Side-chain swaps in a minibinder against a DUF72 protein

The target was a DUF72 domain-containing protein from a Dehalococcoidia bacterium, possibly just one domain of it. Its site comprised a sheet with exposed strand edges and flanking helices, mixing aromatic and charged side chains.

Target sequence: MVIEFRNARWLRSEVFDWLRQNELGFCCVDEPPLPNLLPPLAEATTKISYVRFHGRNSAKWWQHEQAYERYDYSYTPQELSEWLPKIQKLDSVAEKTFIFANNHWRGQAVSTIRQLRLMLD

The starting binder had 77 residues: MDILDLLERVVKSAIPKIRESFPFPPNSDSLDGIELKKKKPLYSYSKAVELDGVSVEISRIYESDGEVHYILSLDFQ

Computed backbone of the complex, before any changes:
């Protein structure tokens, strides 16, 4: 089981210790640099590493007409390259590394995963 | 309430919800996740619950070899 925090309020050292003690994984996230959202931490609490890309749509994150607009985002190669050393660090000590994209609008999530796979080869 | 006490309660309350049915089984869909070492596609579906004032999305992840694991995504309302 893996825990993904969607609010930085959860980010305390005692929370990470609790995850490790209970064999619960930590999910790293990429999201806009906005208040209360998580920074792009590359940490693991178990032998399973998990990274989820939510898109960086700052303009539509808190205010939008439709829920999907928050995740309507296409990553650039430069943005994804920020994660290459982080993912490589995580994967170097992990048994399994899982990467998911949640920016699903118009196939953008599939494109994000395909691009990351090519860059990590 | 202490943040650790809340976390522990939410995680414990979520465990029985994992056994309940998910609304939609996966289809043979395009990749939106990957297991990096095996370069194999992943499938997921999710359901939402509210536990102790915390919004929780429970995602069931299907690995390419049929193994299953779960993500709990915790947010505040």
């Amino acid at each position: 089981m893996v825990i993904e925090f969607r609010n930085a309020r959860w980010l305390r050292s005692e929370v990470f210790d609790w995850l490790r003690q209970n064999e619960l994984g930590f999910c790293c996230v990429d999201e806009p640099p906005l208040p209360n959202l998580l920074p792009p931490l590359a940490e693991a609490t178990t032998k399973i590493s998990y990274v989820r890309f939510h898109g960086r749509n700052s303009a539509k994150w808190w205010q939008h007409e439709q829920a999907y607009e928050r995740y309507d985002y296409s990553y650039t190669p430069q943005e994804l390259s920020e994660w290459l050393p982080k993912i490589q660090k995580l994967d170097s000590v992990a048994e399994k590394t899982f990467i998911f994209a949640n920016n699903h609008w118009r196939g953008q999530a599939v494109s994000t995963i395909r691009q990351l796979r090519l860059m990590l080869d | 309430m202490d943040i650790l006490d809340l976390l522990e309660r939410v995680v414990k309350s979520a465990i029985p919800k994992i056994r309940e049915s998910f609304p939609f089984p996966p289809n043979s869909d395009s990749l939106d996740g990957i297991e990096l070492k095996k370069k194999k596609p992943l499938y997921s579906y999710s359901k939402a619950v509210e536990l102790d004032g915390v919004s929780v999305e429970i995602s069931r992840i299907y690995e390419s070899d049929g193994e299953v694991h779960y993500i709990l995504s915790l947010d505040f309302q």

Every structure and binding outcome described here was computed, not measured. The binder laid its helix against the target's Trp10 and Trp18, and paired its first and fourth strands with the target's backbone around Ile99 and Glu4, respectively. Each variant was compared with the parent, the best design so far, and its swaps were dropped unless noted. Swapped residues always belong to the binder, and the residues they touch belong to the target.

The first variant combined H69N and L72R in the fourth strand. His69 had rested on Phe98, while Leu72 had covered Met1 and Ile3 and made backbone hydrogen bonds to Val2 and Glu4. Predicted affinity fell. Asn69 left Phe98, and Arg72 kept only the Glu4 bond while sitting near the target's Arg52. Lost packing and charge repulsion probably both contributed.

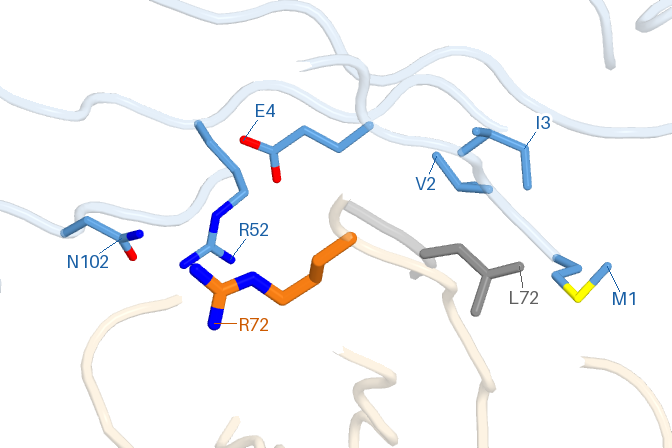
L72R is shown near target Met1, Ile3 and Arg52, with the old side chain gray, the new one orange and target residues blue. Each close-up shows one of several predicted models, with close polar atoms joined by dashes; the description keeps to bonds found in a majority of the models.

D32M, I71W and S73Y came next. Asp32 had paired with the Ala101 backbone, Ile71 had touched Tyr50, and Ser73 had hydrogen-bonded to Glu4. Predicted binding was much weaker. Met32 kept its pairing, Trp71 spread across Val2, Glu4, Cys27, Tyr50, Arg52 and Phe100, and Tyr73 hydrogen-bonded to Arg52 instead. Despite the added contacts, two large rings may have crowded the sheet.

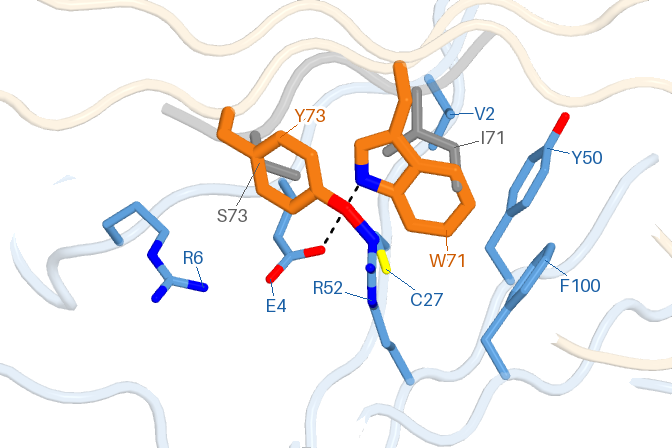
I71W and S73Y are shown with target Glu4, Tyr50, Arg52 and Phe100.

In the helix, I3V and E8I replaced residues that had packed against Arg9 and Trp10, and against Trp18, respectively. The pair was predicted to be neutral. Val3 lost Arg9, but both tryptophans stayed covered, which may have been enough.

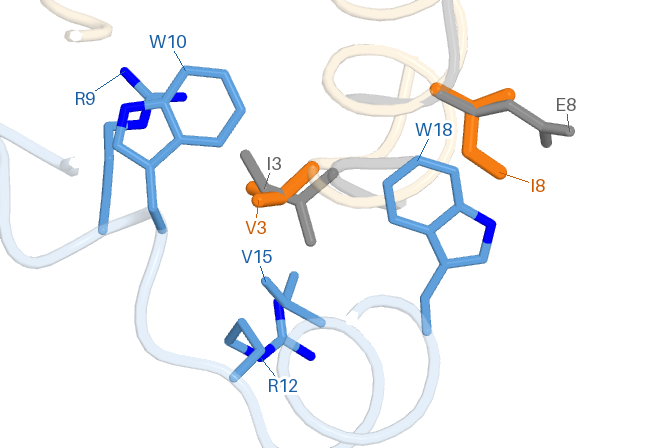
I3V and E8I are shown with target Arg9, Trp10 and Trp18.

K37Y and L42R altered a lysine salt-bridged to Asp91 and a leucine lying on Phe98 and Phe100. The predicted effect was negative. Tyr37 moved to Leu120, Arg42 found no stable partner, and the first strand lost its backbone bonds to Ile99 and Ala101. Removing a charge pair and placing a charge by an aromatic patch plausibly loosened that side.

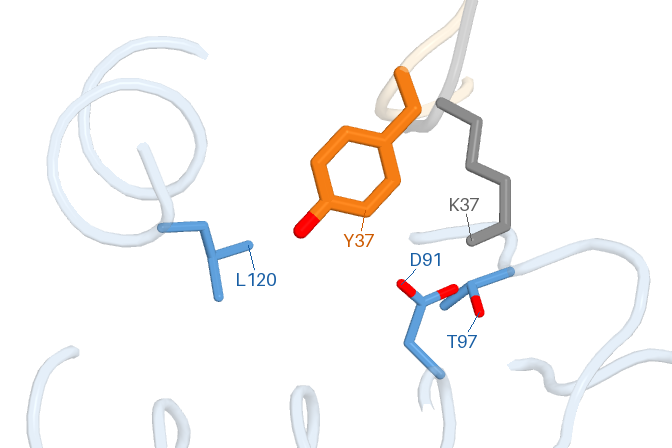
K37Y is shown near target Asp91 and Leu120, with the old binder overlaid on the new pose.

E57W and I61W changed the third strand, where Glu57 had grazed Arg52 and Ile61 had touched Phe100. The swaps were expected to hurt. Trp57 made no lasting contact, while Trp61 added Tyr50 and Phe98. The binder's Phe76 lost Asn7 and Arg9, so the extra bulk may have shifted the sheet.

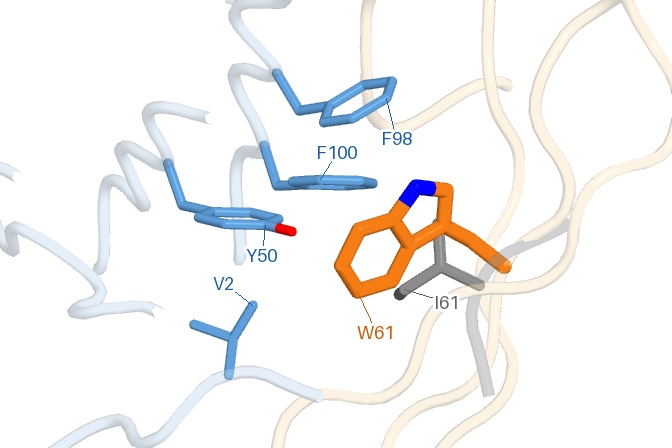
I61W is shown with target Tyr50, Phe98 and Phe100.

Another variant carried E8L, V11T and F76L. Glu8 and Val11 had met Trp18, and Phe76 had lain against Asn7, Arg9 and Trp10. Predicted affinity hardly moved. Leu8 stayed on Trp18, Thr11 touched Met1 instead, and Leu76 retained only Trp10, suggesting some latitude around the tryptophans.

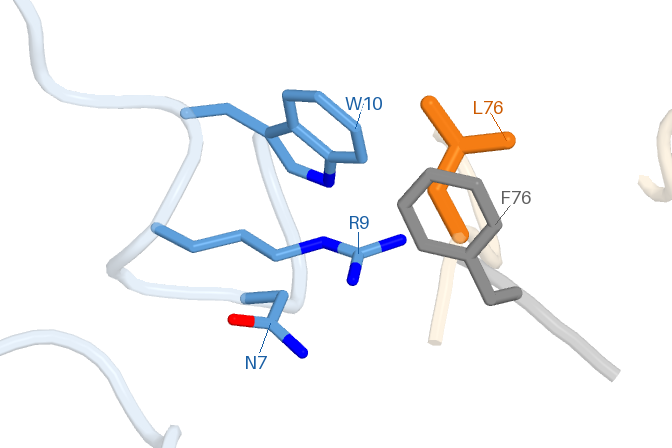
F76L is shown with target Asn7, Arg9 and Trp10.

S30N, E35D and V54I followed. Ser30 had lacked a regular partner, Glu35 had touched Phe98, and Val54 had touched Trp10. Predicted binding stayed about level. Asn30 remained free, Asp35 kept Phe98, and Ile54 lost Trp10, apparently a dispensable contact.

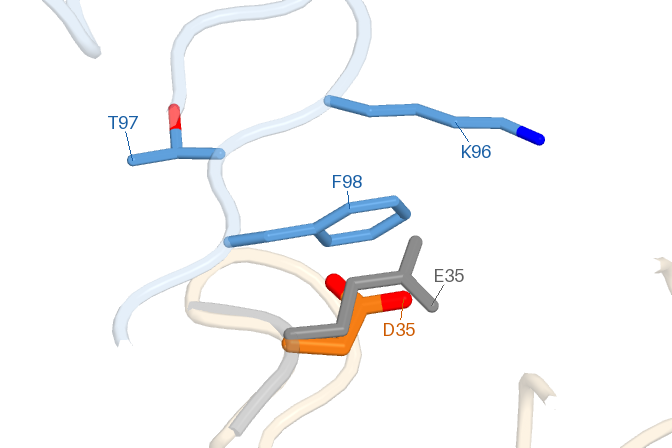
E35D is shown with target Lys96, Thr97 and Phe98.

G33E, K39R and L72K were tried together. Gly33 had brushed Ile99, Phe100 and Ile113, Lys39 had touched Arg117 and formed a salt bridge with Asp121, and Leu72 had covered Met1 and Ile3. Predicted affinity fell sharply. Arg39 kept the bridge, but Lys72 lost Ile3 and the Glu4 backbone bond, and Glu33 pressed on Phe100. Charges on these nonpolar surfaces were a likely cost.

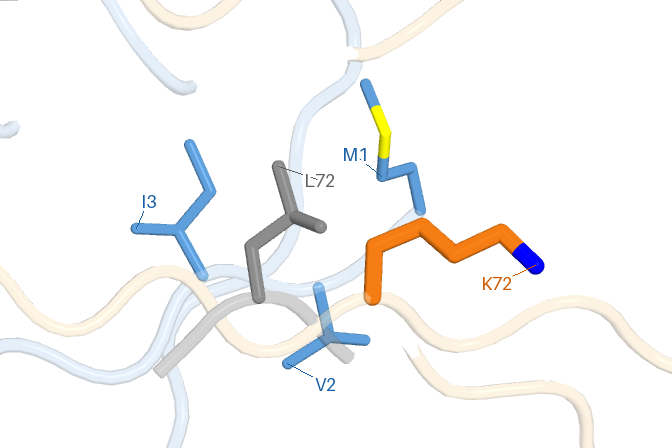
L72K is shown with target Met1, Val2 and Ile3.

K39V and I71V, at the contacts with Asp121 and Tyr50, accompanied L74Q. Leu74 had packed on Ile3 and Trp10 and paired with the backbones of Glu4 and Arg6. The combination was predicted to be strongly deleterious. Val39 lost the salt bridge, Val71 touched only Val2, and Gln74 retained only the Glu4 bond. A polar amide probably suited the leucine's greasy niche poorly, though the three swaps were not separated.

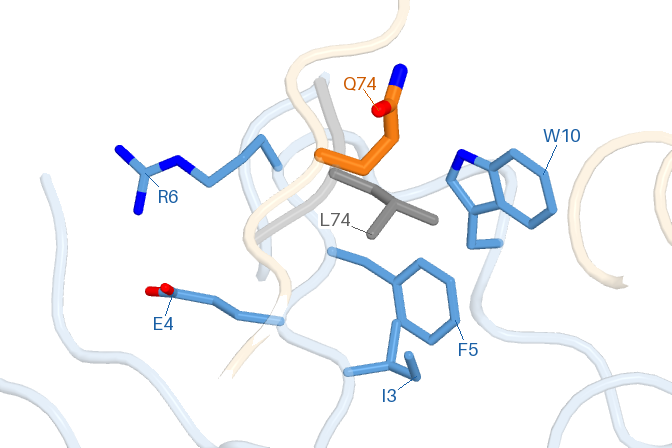
L74Q is shown with target Ile3, Glu4, Arg6 and Trp10.

I34Y was paired with E35D. Ile34 had bonded to the Ile99 backbone and leaned on Ile113 and Arg117, while Glu35 had touched Phe98. The predicted effect was negligible. Asp35 stayed on Phe98, and Tyr34 kept the strand pairing but traded Ile113 for a hydrogen bond to Asp121, perhaps an even exchange.

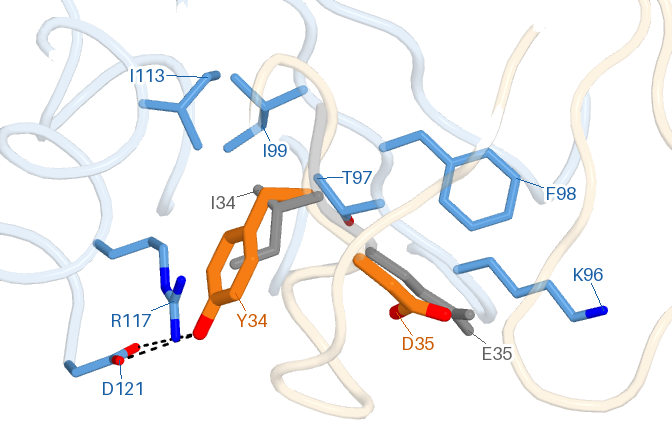
I34Y and E35D are shown with target Phe98, Ile113, Arg117 and Asp121.

I3D and Y70L replaced an isoleucine on Arg9 and Trp10 and a tyrosine whose backbone paired with Val2. Predicted binding was weaker. Leu70 kept its pairing and added Met1, and Asp3 formed salt bridges with Arg9 and Arg12. However, the binder's Leu6 and Leu74 both left Trp10, and exposed salt bridges may have been poor compensation.

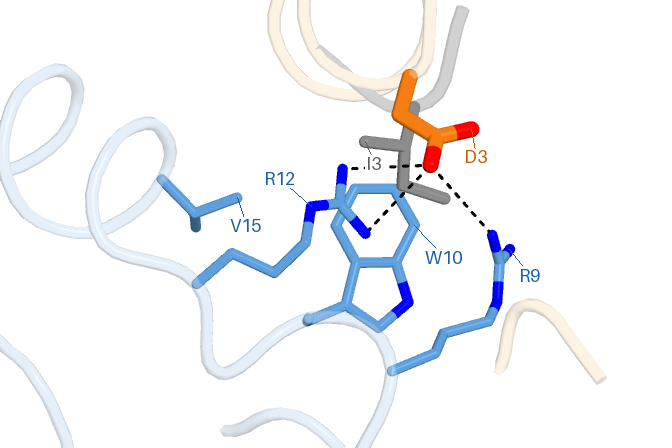
I3D is shown with target Arg9, Trp10 and Arg12.

The next variant held V11M, E63W and L72M. Val11 had touched Trp18, Glu63 had contacted Phe98 and bridged to Lys96, and Leu72 had covered Met1 and Ile3. These swaps were expected to hurt. Met11 gained Ile3 as Met72 lost it, though the backbone bonds at position 72 survived. Trp63 gained Phe100 but gave up the salt bridge, another possible cost.

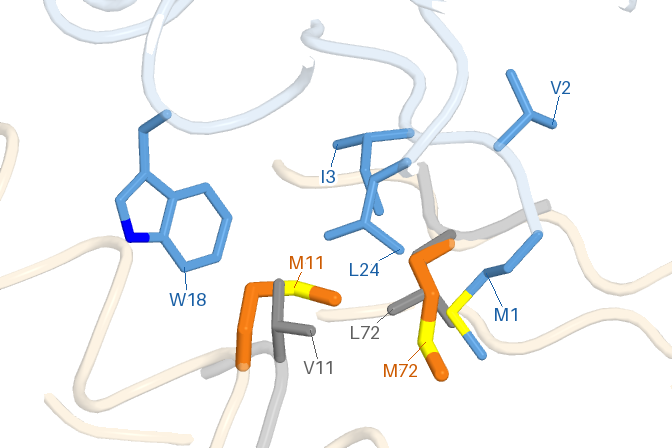
L72M and V11M are shown with target Met1, Ile3 and Trp18.

E57M and L72E revisited the glancing contact with Arg52 and the leucine over Met1 and Ile3. Predicted affinity dropped. Met57 had no steady partner, and Glu72 lost Ile3 and the Glu4 bond. The binder's Leu74 now paired with Val2, suggesting that the strand had slipped out of register.

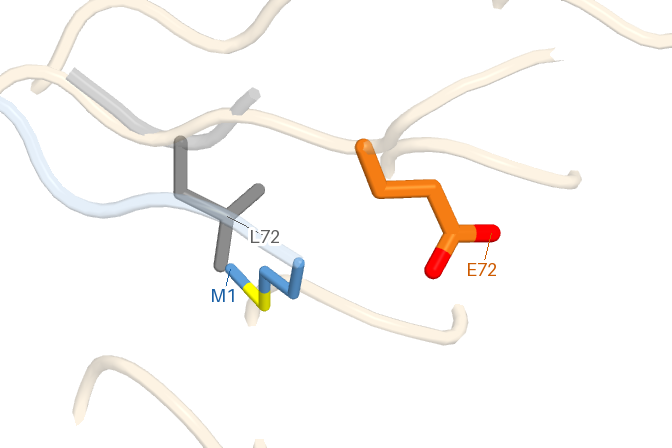
L72E is shown near target Met1, with the old binder overlaid on the new pose.

S59N and S73L replaced two serines, one just reaching Arg52 and the other hydrogen-bonded to Glu4. The predicted effect was negative. Asn59 bonded to Arg52, but Leu73 could only pack against Glu4. Like the earlier tyrosine, it lost the serine's hydrogen bond, hinting that a small polar group fitted best here.

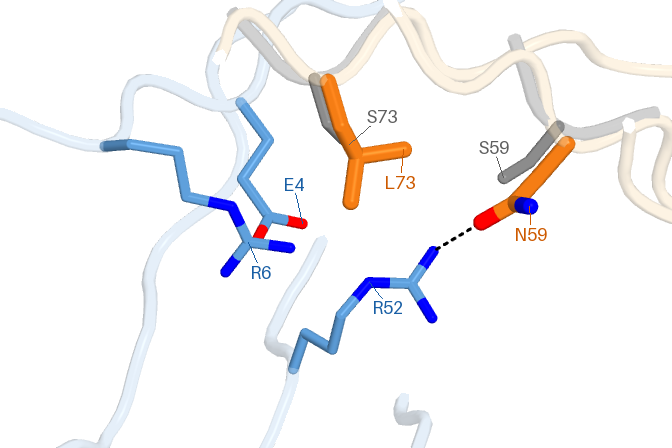
S73L and S59N are shown with target Glu4, Arg6 and Arg52.

L36A and I61V shortened two side chains. Leu36 had touched Asp91, Thr97, Ile99 and Leu120, and Ile61 had touched Phe100. The variant was predicted to be neutral. Val61 still reached Phe100, while Ala36 kept only Thr97, including their backbone bond, which perhaps mattered more than the side chain.

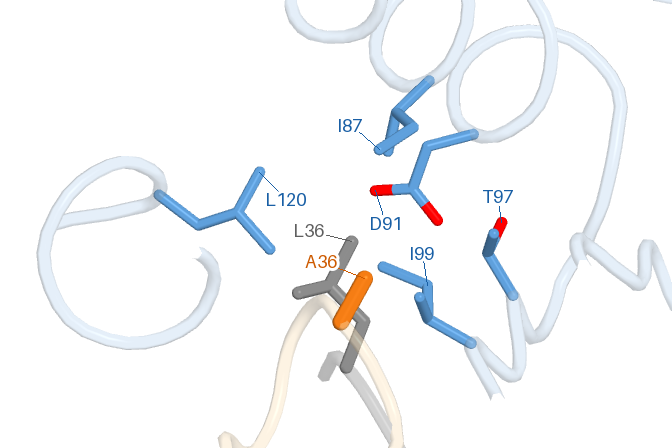
L36A is shown with target Asp91, Thr97, Ile99 and Leu120.

E8K, D32W and E35D changed the residues meeting Trp18, the Ala101 backbone and Phe98, respectively. Predicted affinity rose, and this variant became the parent. All three contacts persisted, and Trp32 added packing on Ala109 and Val110. That new nonpolar contact was a plausible source of the gain, although no variant isolated it.

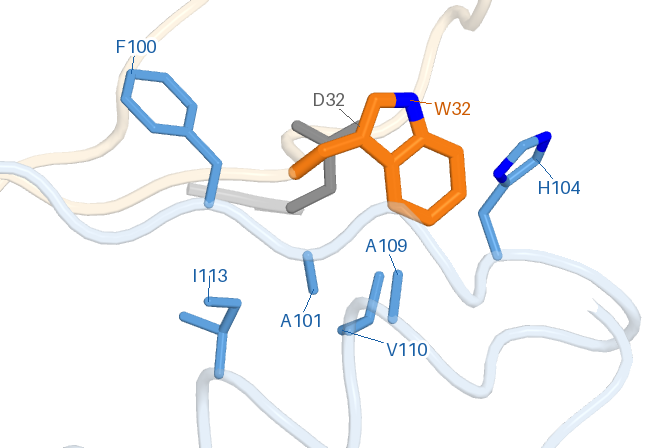
D32W is shown with target Ala101, Ala109 and Val110.

On this parent, I34Y was combined with I71M. Ile34 had paired with Ile99 and touched Ile113 and Arg117, while Ile71 now lay on Val2. Predicted binding was stronger, and both swaps were kept. Tyr34 preserved the isoleucine's contacts, and Met71 reached Val2, Glu4, Cys27 and Phe100. Flexible methionine may have filled space that valine left empty and tryptophan crowded, but its share of the gain remained uncertain.

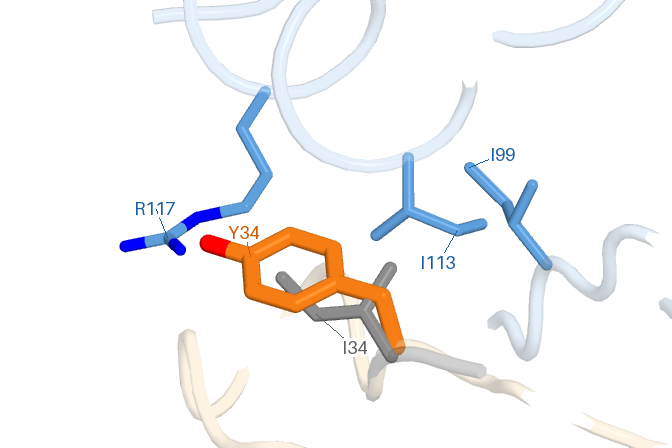
I34Y is shown with target Ile99, Ile113 and Arg117.

That variant was the best overall, carrying E8K, D32W, I34Y, E35D and I71M. It had a confidently modelled interface and was predicted to bind far better than the starting design.

Final sequence: MDILDLLKRVVKSAIPKIRESFPFPPNSDSLWGYDLKKKKPLYSYSKAVELDGVSVEISRIYESDGEVHYMLSLDFQ

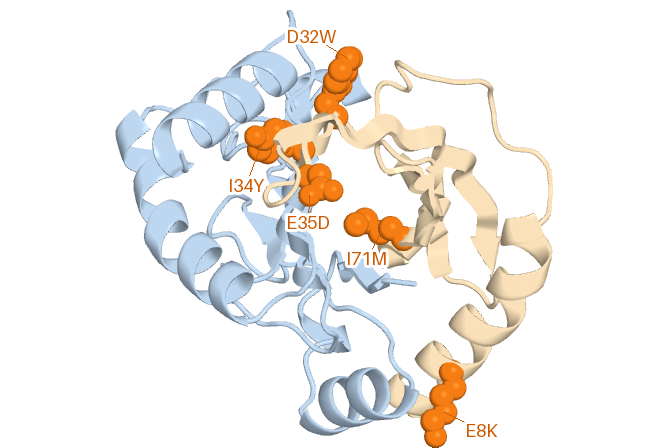
The final complex is shown with the target pale blue, the binder pale orange and side chains that differ from the start as orange spheres.

Taken together, the predictions favored a binder that paired with both target strand edges, through its positions 32, 34 and 36 on one side and 70, 72 and 74 on the other. They favored nonpolar side chains at binder positions 3, 4 and 7 against the target's Trp10 and Trp18, and leucines at 42, 72 and 74, with every replacement of Leu72 losing the target's Ile3. The best design also had tryptophan at 32, tyrosine at 34 and methionine at 71, and retained Ser73 for the target's Glu4, Lys37 for Asp91 and Glu63 for Lys96. Binder positions 8, 35 and 36 appeared tolerant. Although swaps were always tested in groups, the predictions argued against charged or polar groups on the nonpolar patches, and against large rings at binder positions 61, 63, 71 and 73, even when they added contacts.